Engineer: What is the target, and where is the site?

Analyst: It is an HPt domain-containing protein from Roseimicrobium, possibly just one domain of it. The site is mostly helical, with a short stretch of loop, and the binder is a nanobody.

Engineer: Here is the target sequence: MSATQPAVVDEDQFLQCLTGETEIDQDLLLLSMTQCEEALAAMSQALHSGNDAAWLQATHRARGFCGTMGFARAAHLWNIAEFEAKTPEARSESMAVIRNTVEELRAELRARGYEIPDTCISPS

And the starting nanobody: QVQLVESGGGLVQPGGSLRLSCVASGFDFIFAMQNWFRQAPGKEREFVAGVIEFDDRIYYADSVKGRFTVSRDDAKNTVYLQMNSLKPEDTGVYYCKRFGGPDRSALWGQGTQVTVSS

Computed backbone of the complex, before any changes:
Amino acid sequence: MSATQPAVVDEDQFLQCLTGETEIDQDLLLLSMTQCEEALAAMSQALHSGNDAAWLQATHRARGFCGTMGFARAAHLWNIAEFEAKTPEARSESMAVIRNTVEELRAELRARGYEIPDTCISPS
Amino acid sequence: QVQLVESGGGLVQPGGSLRLSCVASGFDFIFAMQNWFRQAPGKEREFVAGVIEFDDRIYYADSVKGRFTVSRDDAKNTVYLQMNSLKPEDTGVYYCKRFGGPDRSALWGQGTQVTVSS
Repeated sequence: MSATQPAVVDEDQFLQCLTGETEIDQDLLLLSMTQCEEALAAMSQALHSGNDAAWLQATHRARGFCGTMGFARAAHLWNIAEFEAKTPEARSESMAVIRNTVEELRAELRARGYEIPDTCISPS
Repeated sequence: QVQLVESGGGLVQPGGSLRLSCVASGFDFIFAMQNWFRQAPGKEREFVAGVIEFDDRIYYADSVKGRFTVSRDDAKNTVYLQMNSLKPEDTGVYYCKRFGGPDRSALWGQGTQVTVSS
């Protein structure tokens, strides 16, 4: 199998997640981007603390969520982060690639007319 | 195998109540979303209410807010739709839809008929 990358969004799976109610779908997609950003933050914390279990938990959760929402490219990259990124260097590289893909997803959702801020996680 | 089974439909008078159940089996996911849809004769399916199982967020269509309530029993893998103050406009087949899983495909139940008539 080649290293061909999935589309950013699996159209059929993505549309199946939508309710058809504009306000609800807007909130759902904002929540889903928040989940992606929270996963990256958890992965960063796990990497810096050397906590392998926390890394696996965060990547596993993100892969599952993205697969459900039809975020196919992100799900693929989180699969690699979960099962193939074993060293701190590989994990750091996987995070950088996933960050870029989350930005592609943000742009895709914006292009579809959804209001997605530059940062969905609220600062505390 | 993964299955969704709706129950609780029936014939009621306007102002009456019904409680629908959707029981899921064979479901093996970290995240799931479950929505209720309904379809009146000659109309397209429309969203009624939904719950995101990993986040306590519950959504309602405007037409049912204040009259319908979603609840869950996680031990029984069941989601309920309590329908109060029913109107003839609520008549239709009610479907539960659940998605999230290894195949990522949505799963629909076979539907349960709700008829609100004098």

How do they meet?

Analyst: Numbering runs sequentially along each chain, with no antibody scheme. The binder's CDR1 lies by target His60, Arg61 and Phe65, CDR2 along the helix bearing target Asp27, Leu28 and Leu31, and CDR3 by target Gln13, Gln16, Cys17 and Thr68. Binder Phe47, in the framework, meets target Thr19, Glu21 and Ile24. All structures and outcomes here are model predictions, so experiments might show something different.

Engineer: The start is our first working design. Is the A32I variant predicted to bind more weakly or more strongly?

Analyst: More weakly, most likely. Neither alanine nor isoleucine at this CDR1 position keeps steady contact with the target, so contacts don't explain it. The branched side chain may crowd its own loop.

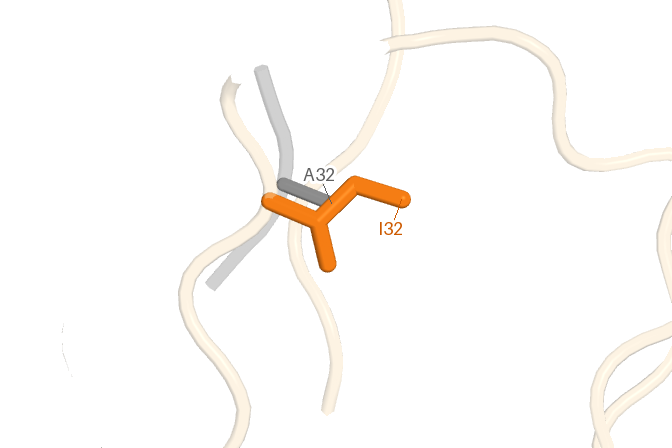
A32I, with no target residue near enough to draw; close-ups show old side chains in gray, new ones in orange and target residues in blue. Dashes in these pictures mark polar contacts in a single prediction; the discussion ignores those that don't recur across predictions.

Engineer: Predict the consequence of F54Y with F99G.

Analyst: Probably weaker engagement. In CDR2, binder Phe54 lies against target Leu31, Gln35 and Phe65, while tyrosine meets Arg61 instead. In CDR3, glycine replaces the ring touching target Cys17 and Thr68, offering only a backbone hydrogen bond to Thr68. The pose shifts, and binder Phe47 leaves target Glu21 and Ile24. Either mutation could be responsible.

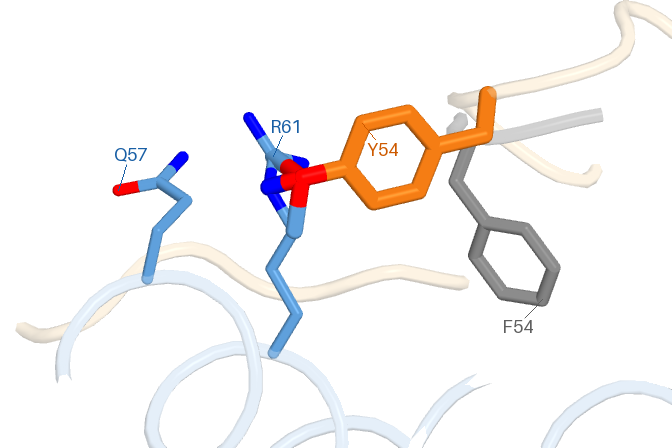
F54Y near target Gln57 and Arg61, with the old binder laid onto the new pose.

Engineer: Could Y59T and R104A give a tighter hold?

Analyst: No, the predicted hold is looser. Binder Tyr59 in CDR2 rests on target Ile24 and Asp27 and hydrogen-bonds to Asp27; the shorter threonine reaches only Ile24. In CDR3, alanine keeps some contact with target Gln13 but gives up the arginine's salt bridge to Asp10, backbone hydrogen bond to Gln13 and contact with Gly67. The cost can't be divided between them.

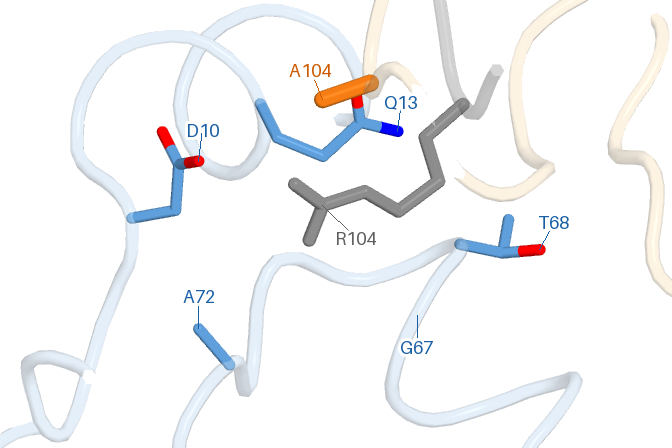
R104A with target Asp10, Gln13, Gly67, Thr68 and Ala72.

Engineer: Is Y59F with K97Y expected to keep, gain or lose binding?

Analyst: It is likely to lose a great deal. Phenylalanine lacks the hydroxyl that binder Tyr59 offers target Asp27, and tyrosine replaces the CDR3 lysine that hydrogen-bonds to the backbone of target Gln16. Disturbing both polar anchors may be too much, but the variant can't be placed reliably on the target, so its contacts are unknown.

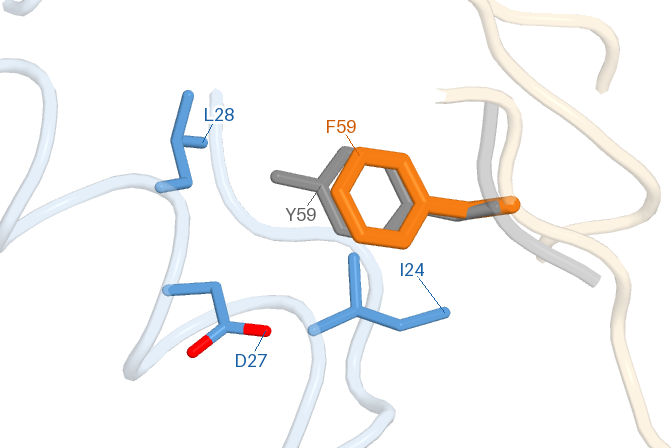
Y59F with target Ile24, Asp27 and Leu28.

Engineer: Say what F99L and G100S do to the interaction.

Analyst: They are predicted to tighten it. Binder Leu99 touches target Gln16 and Cys17, where phenylalanine touched Cys17 and Thr68. Position 100 only grazes target Thr68, before and after. Further along CDR3, the backbone of binder Gly101 now hydrogen-bonds to target Gln13 and Thr68, and binder Pro102 takes over from Arg104 against target Gly67. The pair seems to let the loop settle differently, and both mutations enter the working design.

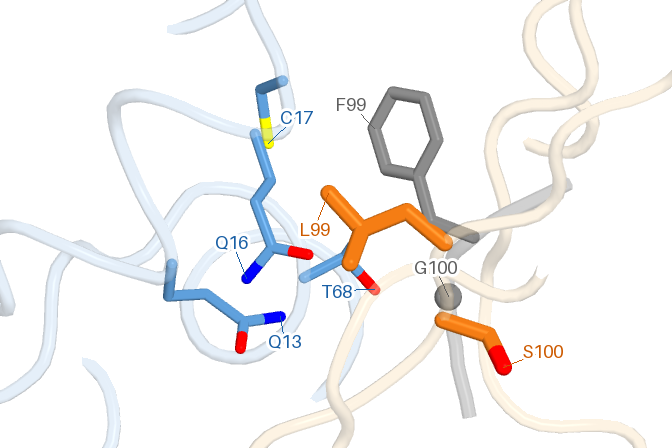
F99L and G100S with target Gln13, Gln16, Cys17 and Thr68.

Engineer: Is I30T with F54H expected to bind more weakly than that design, or more strongly?

Analyst: More weakly, most likely. Binder Ile30 in CDR1 only brushes target Gly64, while Phe54 lies against target Gln35 and Phe65. Neither replacement keeps a steady contact, and binder Phe31 leaves target Gly64. I suspect the smaller, more polar histidine suits that surface poorly, though it isn't tested alone.

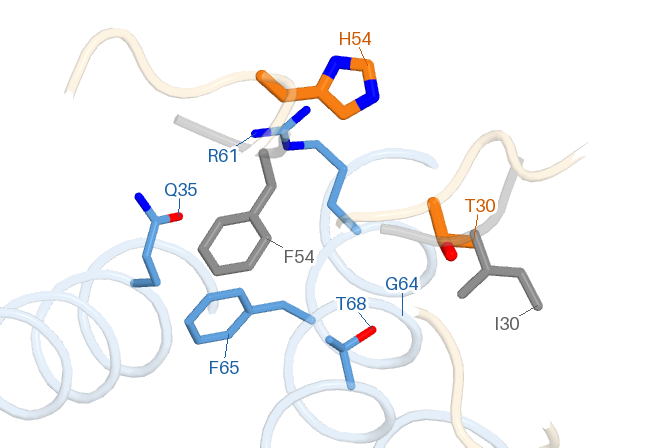
F54H and I30T with target Gln35, Arg61, Gly64, Phe65 and Thr68.

Engineer: What do you predict for M33F with A106E?

Analyst: Probably weaker engagement. In CDR1, phenylalanine keeps the methionine's contact with target Leu28 but trades Cys17 for Thr19. In CDR3, binder Ala106 touches target Gln16 and bonds to it through its backbone, whereas glutamate makes no lasting contact. Binder Phe54 gains target Leu31, but binder Pro102 loses target Gly67. The rigid ring or the added charge could be the problem.

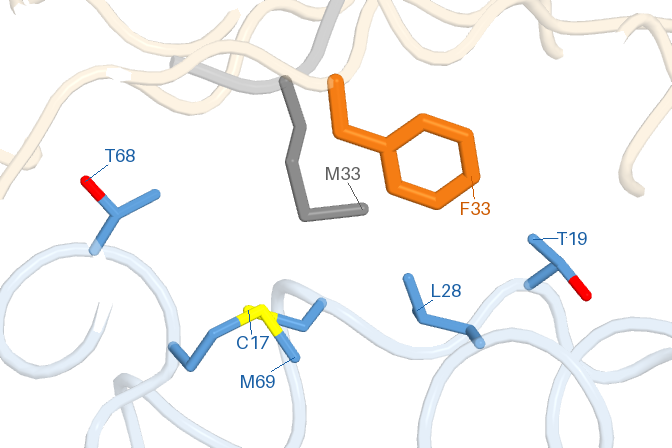
M33F with target Cys17, Thr19, Leu28, Thr68 and Met69.

Engineer: Could L99F and P102S tighten the hold?

Analyst: No, a looser hold is expected. Restoring binder Phe99 adds contact with target Thr68, and binder Arg104 regains its salt bridge to target Asp10. However, serine drops the proline's contact with target Gly67, and binder Gly101 loses its bond to target Gln13. The pair may undo a useful CDR3 shape.

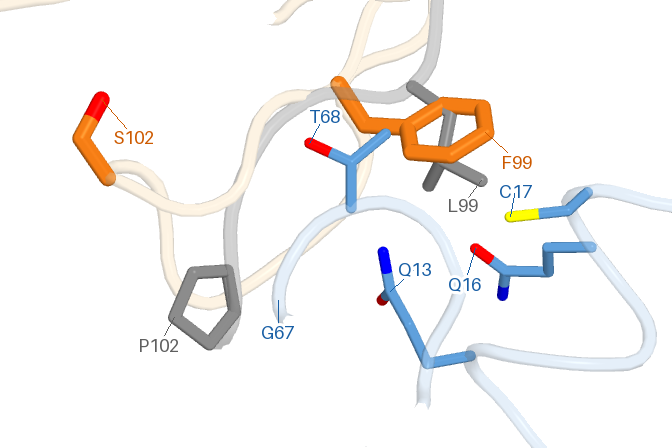
L99F and P102S with target Gln13, Gln16, Cys17, Gly67 and Thr68.

Engineer: Is F31H with A106N predicted to keep, gain or lose binding?

Analyst: It is likely to keep it. In CDR1, histidine retains the backbone hydrogen bond to target Thr68 but not the phenylalanine's contacts with Arg61 and Gly64. Binder Asn106 hydrogen-bonds to target Gln13 and Gln16, while binder Gly101 loses its bond to Gln13. Gains and losses may cancel, and the working design stays as it is.

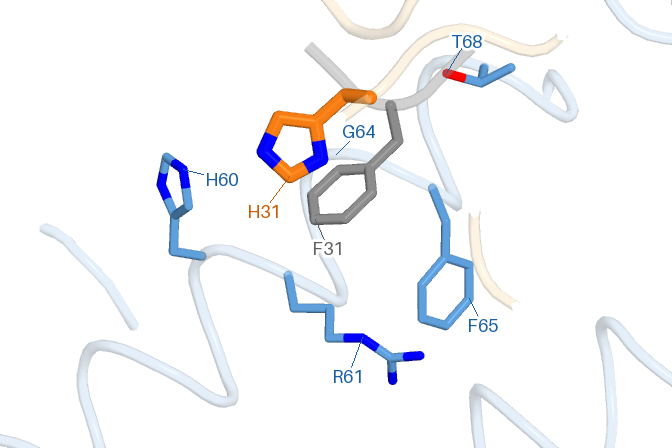
F31H with target His60, Arg61, Gly64, Phe65 and Thr68.

Engineer: What does L99V do to the interaction?

Analyst: It tightens it, by prediction. Valine keeps target Gln16 and gives up Cys17, so the gains appear elsewhere: binder Phe54 reaches target Met69, binder Asp55 hydrogen-bonds to target Gln35, and binder Lys97 adds a hydrogen bond to target Gln16. A compact, branched side chain may let the surrounding loops sit better. Val99 is carried forward.

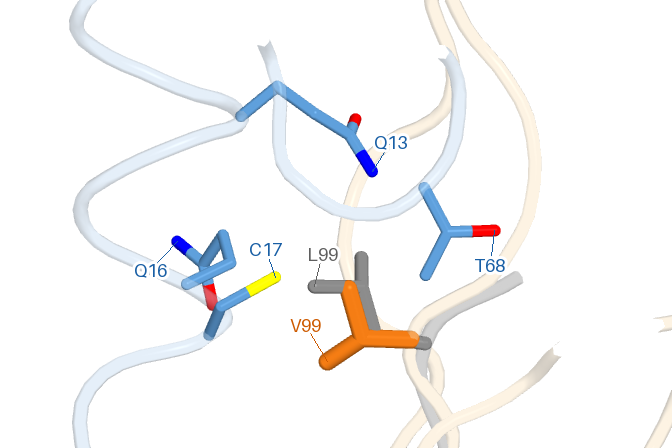
L99V with target Gln13, Gln16, Cys17 and Thr68.

Engineer: With V99S, would the predicted binding be weaker or stronger?

Analyst: Much weaker, most likely. Serine leaves target Gln16 and only skims Cys17 and Thr68. Binder Ala106 recovers its backbone bond to target Gln16, but the previous round's gains at binder Phe54, Asp55 and Lys97 vanish. Since this mutation comes alone, it suggests that position 99 needs some nonpolar bulk.

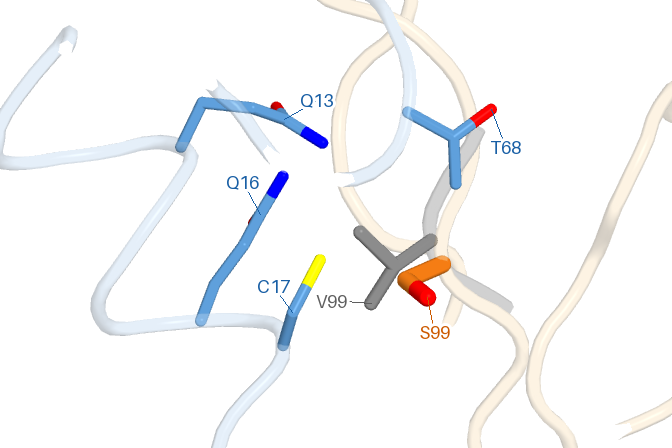
V99S with target Gln13, Gln16, Cys17 and Thr68.

Engineer: Predict the effect of K97R with A106V.

Analyst: Probably far weaker engagement. Binder Arg97 still bonds to the backbone of target Gln16 but lacks the lysine's additional hydrogen bond to that residue. Binder Val106 touches Gln16 as alanine does. Binder Val99 loses it, and binder Phe54 and Asp55 lose target Met69 and Gln35 respectively. Enlarging both side chains may overcrowd the space around Gln16.

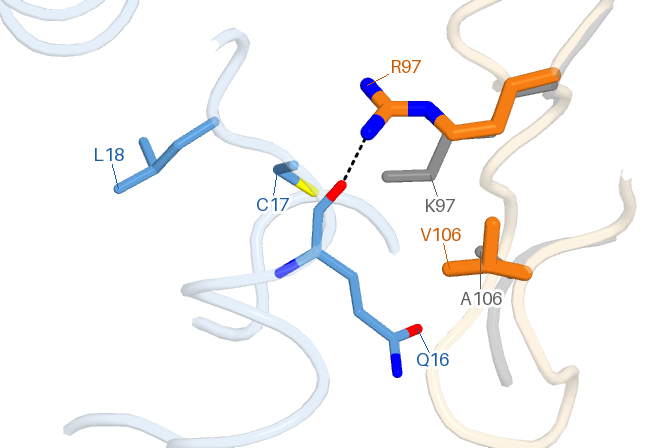
K97R and A106V with target Gln16, Cys17 and Leu18.

Engineer: Could A106S give a tighter hold?

Analyst: No, the predicted hold stays similar. Serine keeps the alanine's contact with target Gln16 and adds a hydrogen bond to it. That bond may do little more than replace one to water. The working design keeps Ala106.

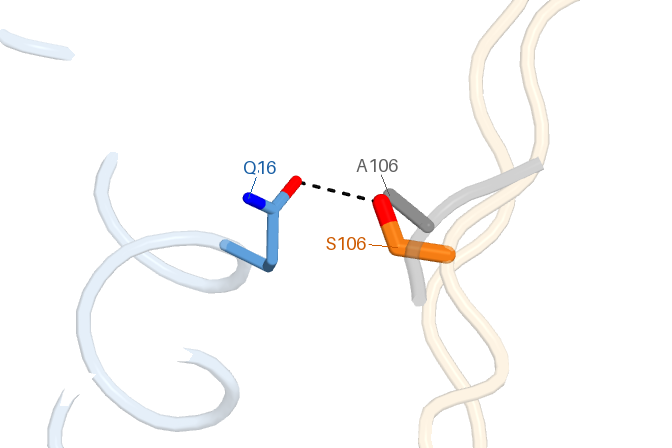
A106S beside target Gln16.

Engineer: Is D55V with R104P expected to keep, gain or lose binding?

Analyst: It is likely to gain. In CDR2, valine gives up the aspartate's hydrogen bond to target Gln35 but touches Leu28 as well as Leu31, a plausible match of nonpolar surfaces. Binder Arg104 is by now only grazing target Gln13; proline makes no steady contact but may stiffen CDR3. Binder Phe54 trades target Gln35 for Thr68, and binder Met33 leaves target Leu28. Both mutations join the working design, with their separate contributions unknown.

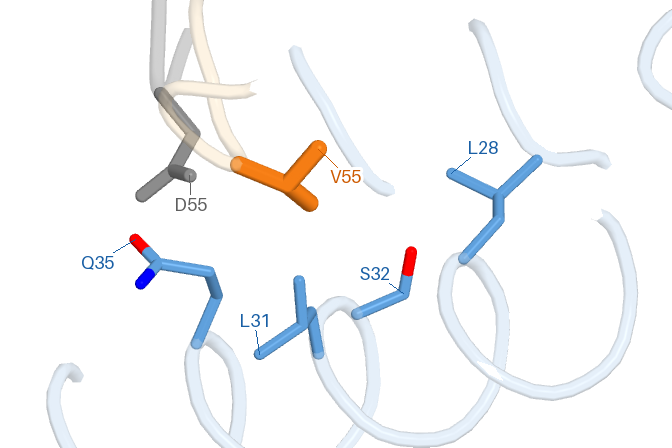
D55V with target Leu28, Leu31, Ser32 and Gln35.

Engineer: Say what Y59L and V99A do.

Analyst: They are predicted to loosen the interaction greatly. Binder Leu59 keeps target Ile24 but loses the tyrosine's contact and hydrogen bond with Asp27. Binder Ala99 leaves target Gln16 and scarcely reaches Gln13 and Thr68, and binder Lys97 loses a bond to Gln16. Both changes echo earlier losses at these positions, so either could matter.

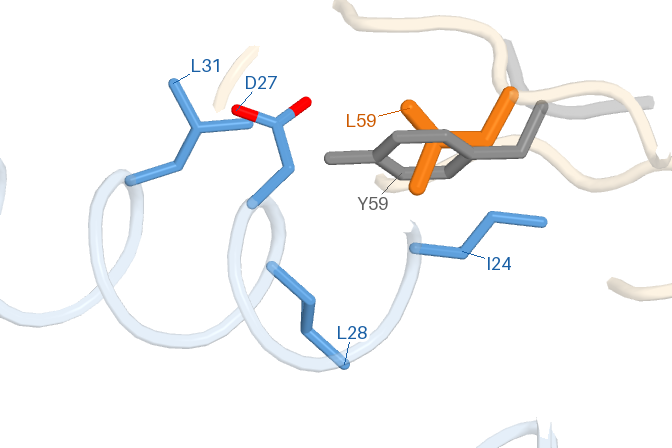
Y59L with target Ile24, Asp27, Leu28 and Leu31.

Engineer: Is F54E with V99P predicted to bind more weakly or more strongly?

Analyst: Far more weakly, most likely. Binder Phe54 nestles against target Phe65, Thr68 and Met69, with a backbone hydrogen bond to Arg61. Glutamate holds none of these, as one might expect of a charge facing a largely nonpolar patch. Binder Pro99 touches target Cys17 instead of Gln16 and may also distort CDR3. Binder Phe31 comes away from target His60, Arg61 and Gly64.

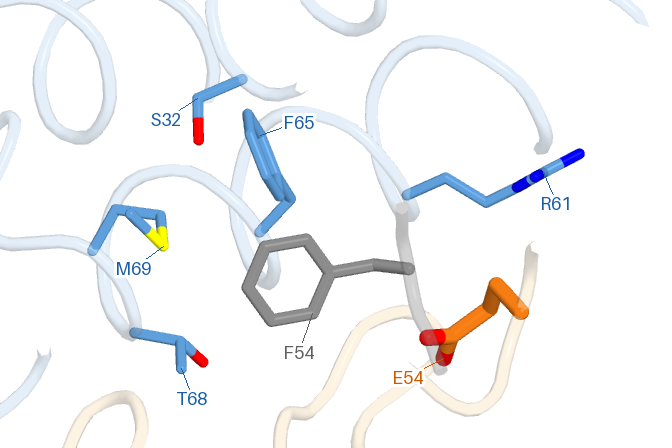
F54E with target Ser32, Arg61, Phe65, Thr68 and Met69.

Engineer: What is the predicted consequence of F54A with S100P?

Analyst: Probably much weaker engagement. Of the ring's partners, binder Ala54 keeps only target Phe65. Binder Pro100 grazes target Thr68 much as serine does, but its neighbor Val99 loses target Gln16, and binder Lys97 loses a bond to it. An underfilled patch and a constrained CDR3 could both contribute.

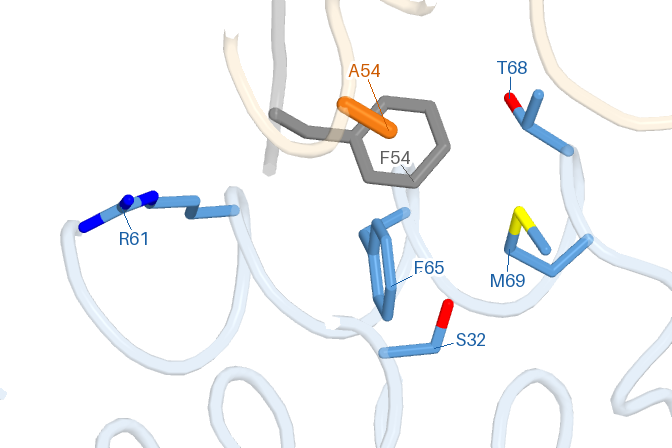
F54A with target Ser32, Arg61, Phe65, Thr68 and Met69.

Engineer: Which design comes out best overall?

Analyst: The one carrying D55V, F99V, G100S and R104P. Its modelled interface is confident, and it is predicted to bind far better than the start: QVQLVESGGGLVQPGGSLRLSCVASGFDFIFAMQNWFRQAPGKEREFVAGVIEFVDRIYYADSVKGRFTVSRDDAKNTVYLQMNSLKPEDTGVYYCKRVSGPDPSALWGQGTQVTVSS

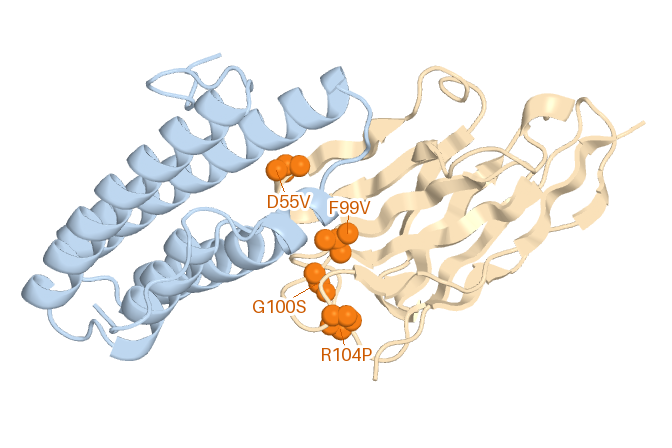
The final complex, with the target pale blue, the binder pale orange and side chains that differ from the start as orange spheres.

Engineer: So what does this target want from a binder?

Analyst: The predictions favor a phenylalanine at binder position 54 against target Phe65, Thr68 and Met69, and a tyrosine at 59 to hydrogen-bond with target Asp27, which also forms a salt bridge with binder Arg57. Every replacement at 54 or 59 fares worse, though always alongside another mutation. Nonpolar Ile52 and Val55 on the binder cover target Leu28 and Leu31, with Val55 supported only together with Pro104. Binder Phe31 spans the target helix from His60 to Thr68, and binder Phe47 covers target Thr19, Glu21 and Ile24.

Around target Gln16, the predictions favor lysine at binder position 97, alanine or serine at 106 and, most clearly, valine at 99, which beats both the longer leucine and the polar serine in direct comparisons. They argue against isoleucine at binder position 32, small or polar residues at 54, losing the tyrosine at 59, shrinking 99 below valine, and enlarging 97 and 106 together.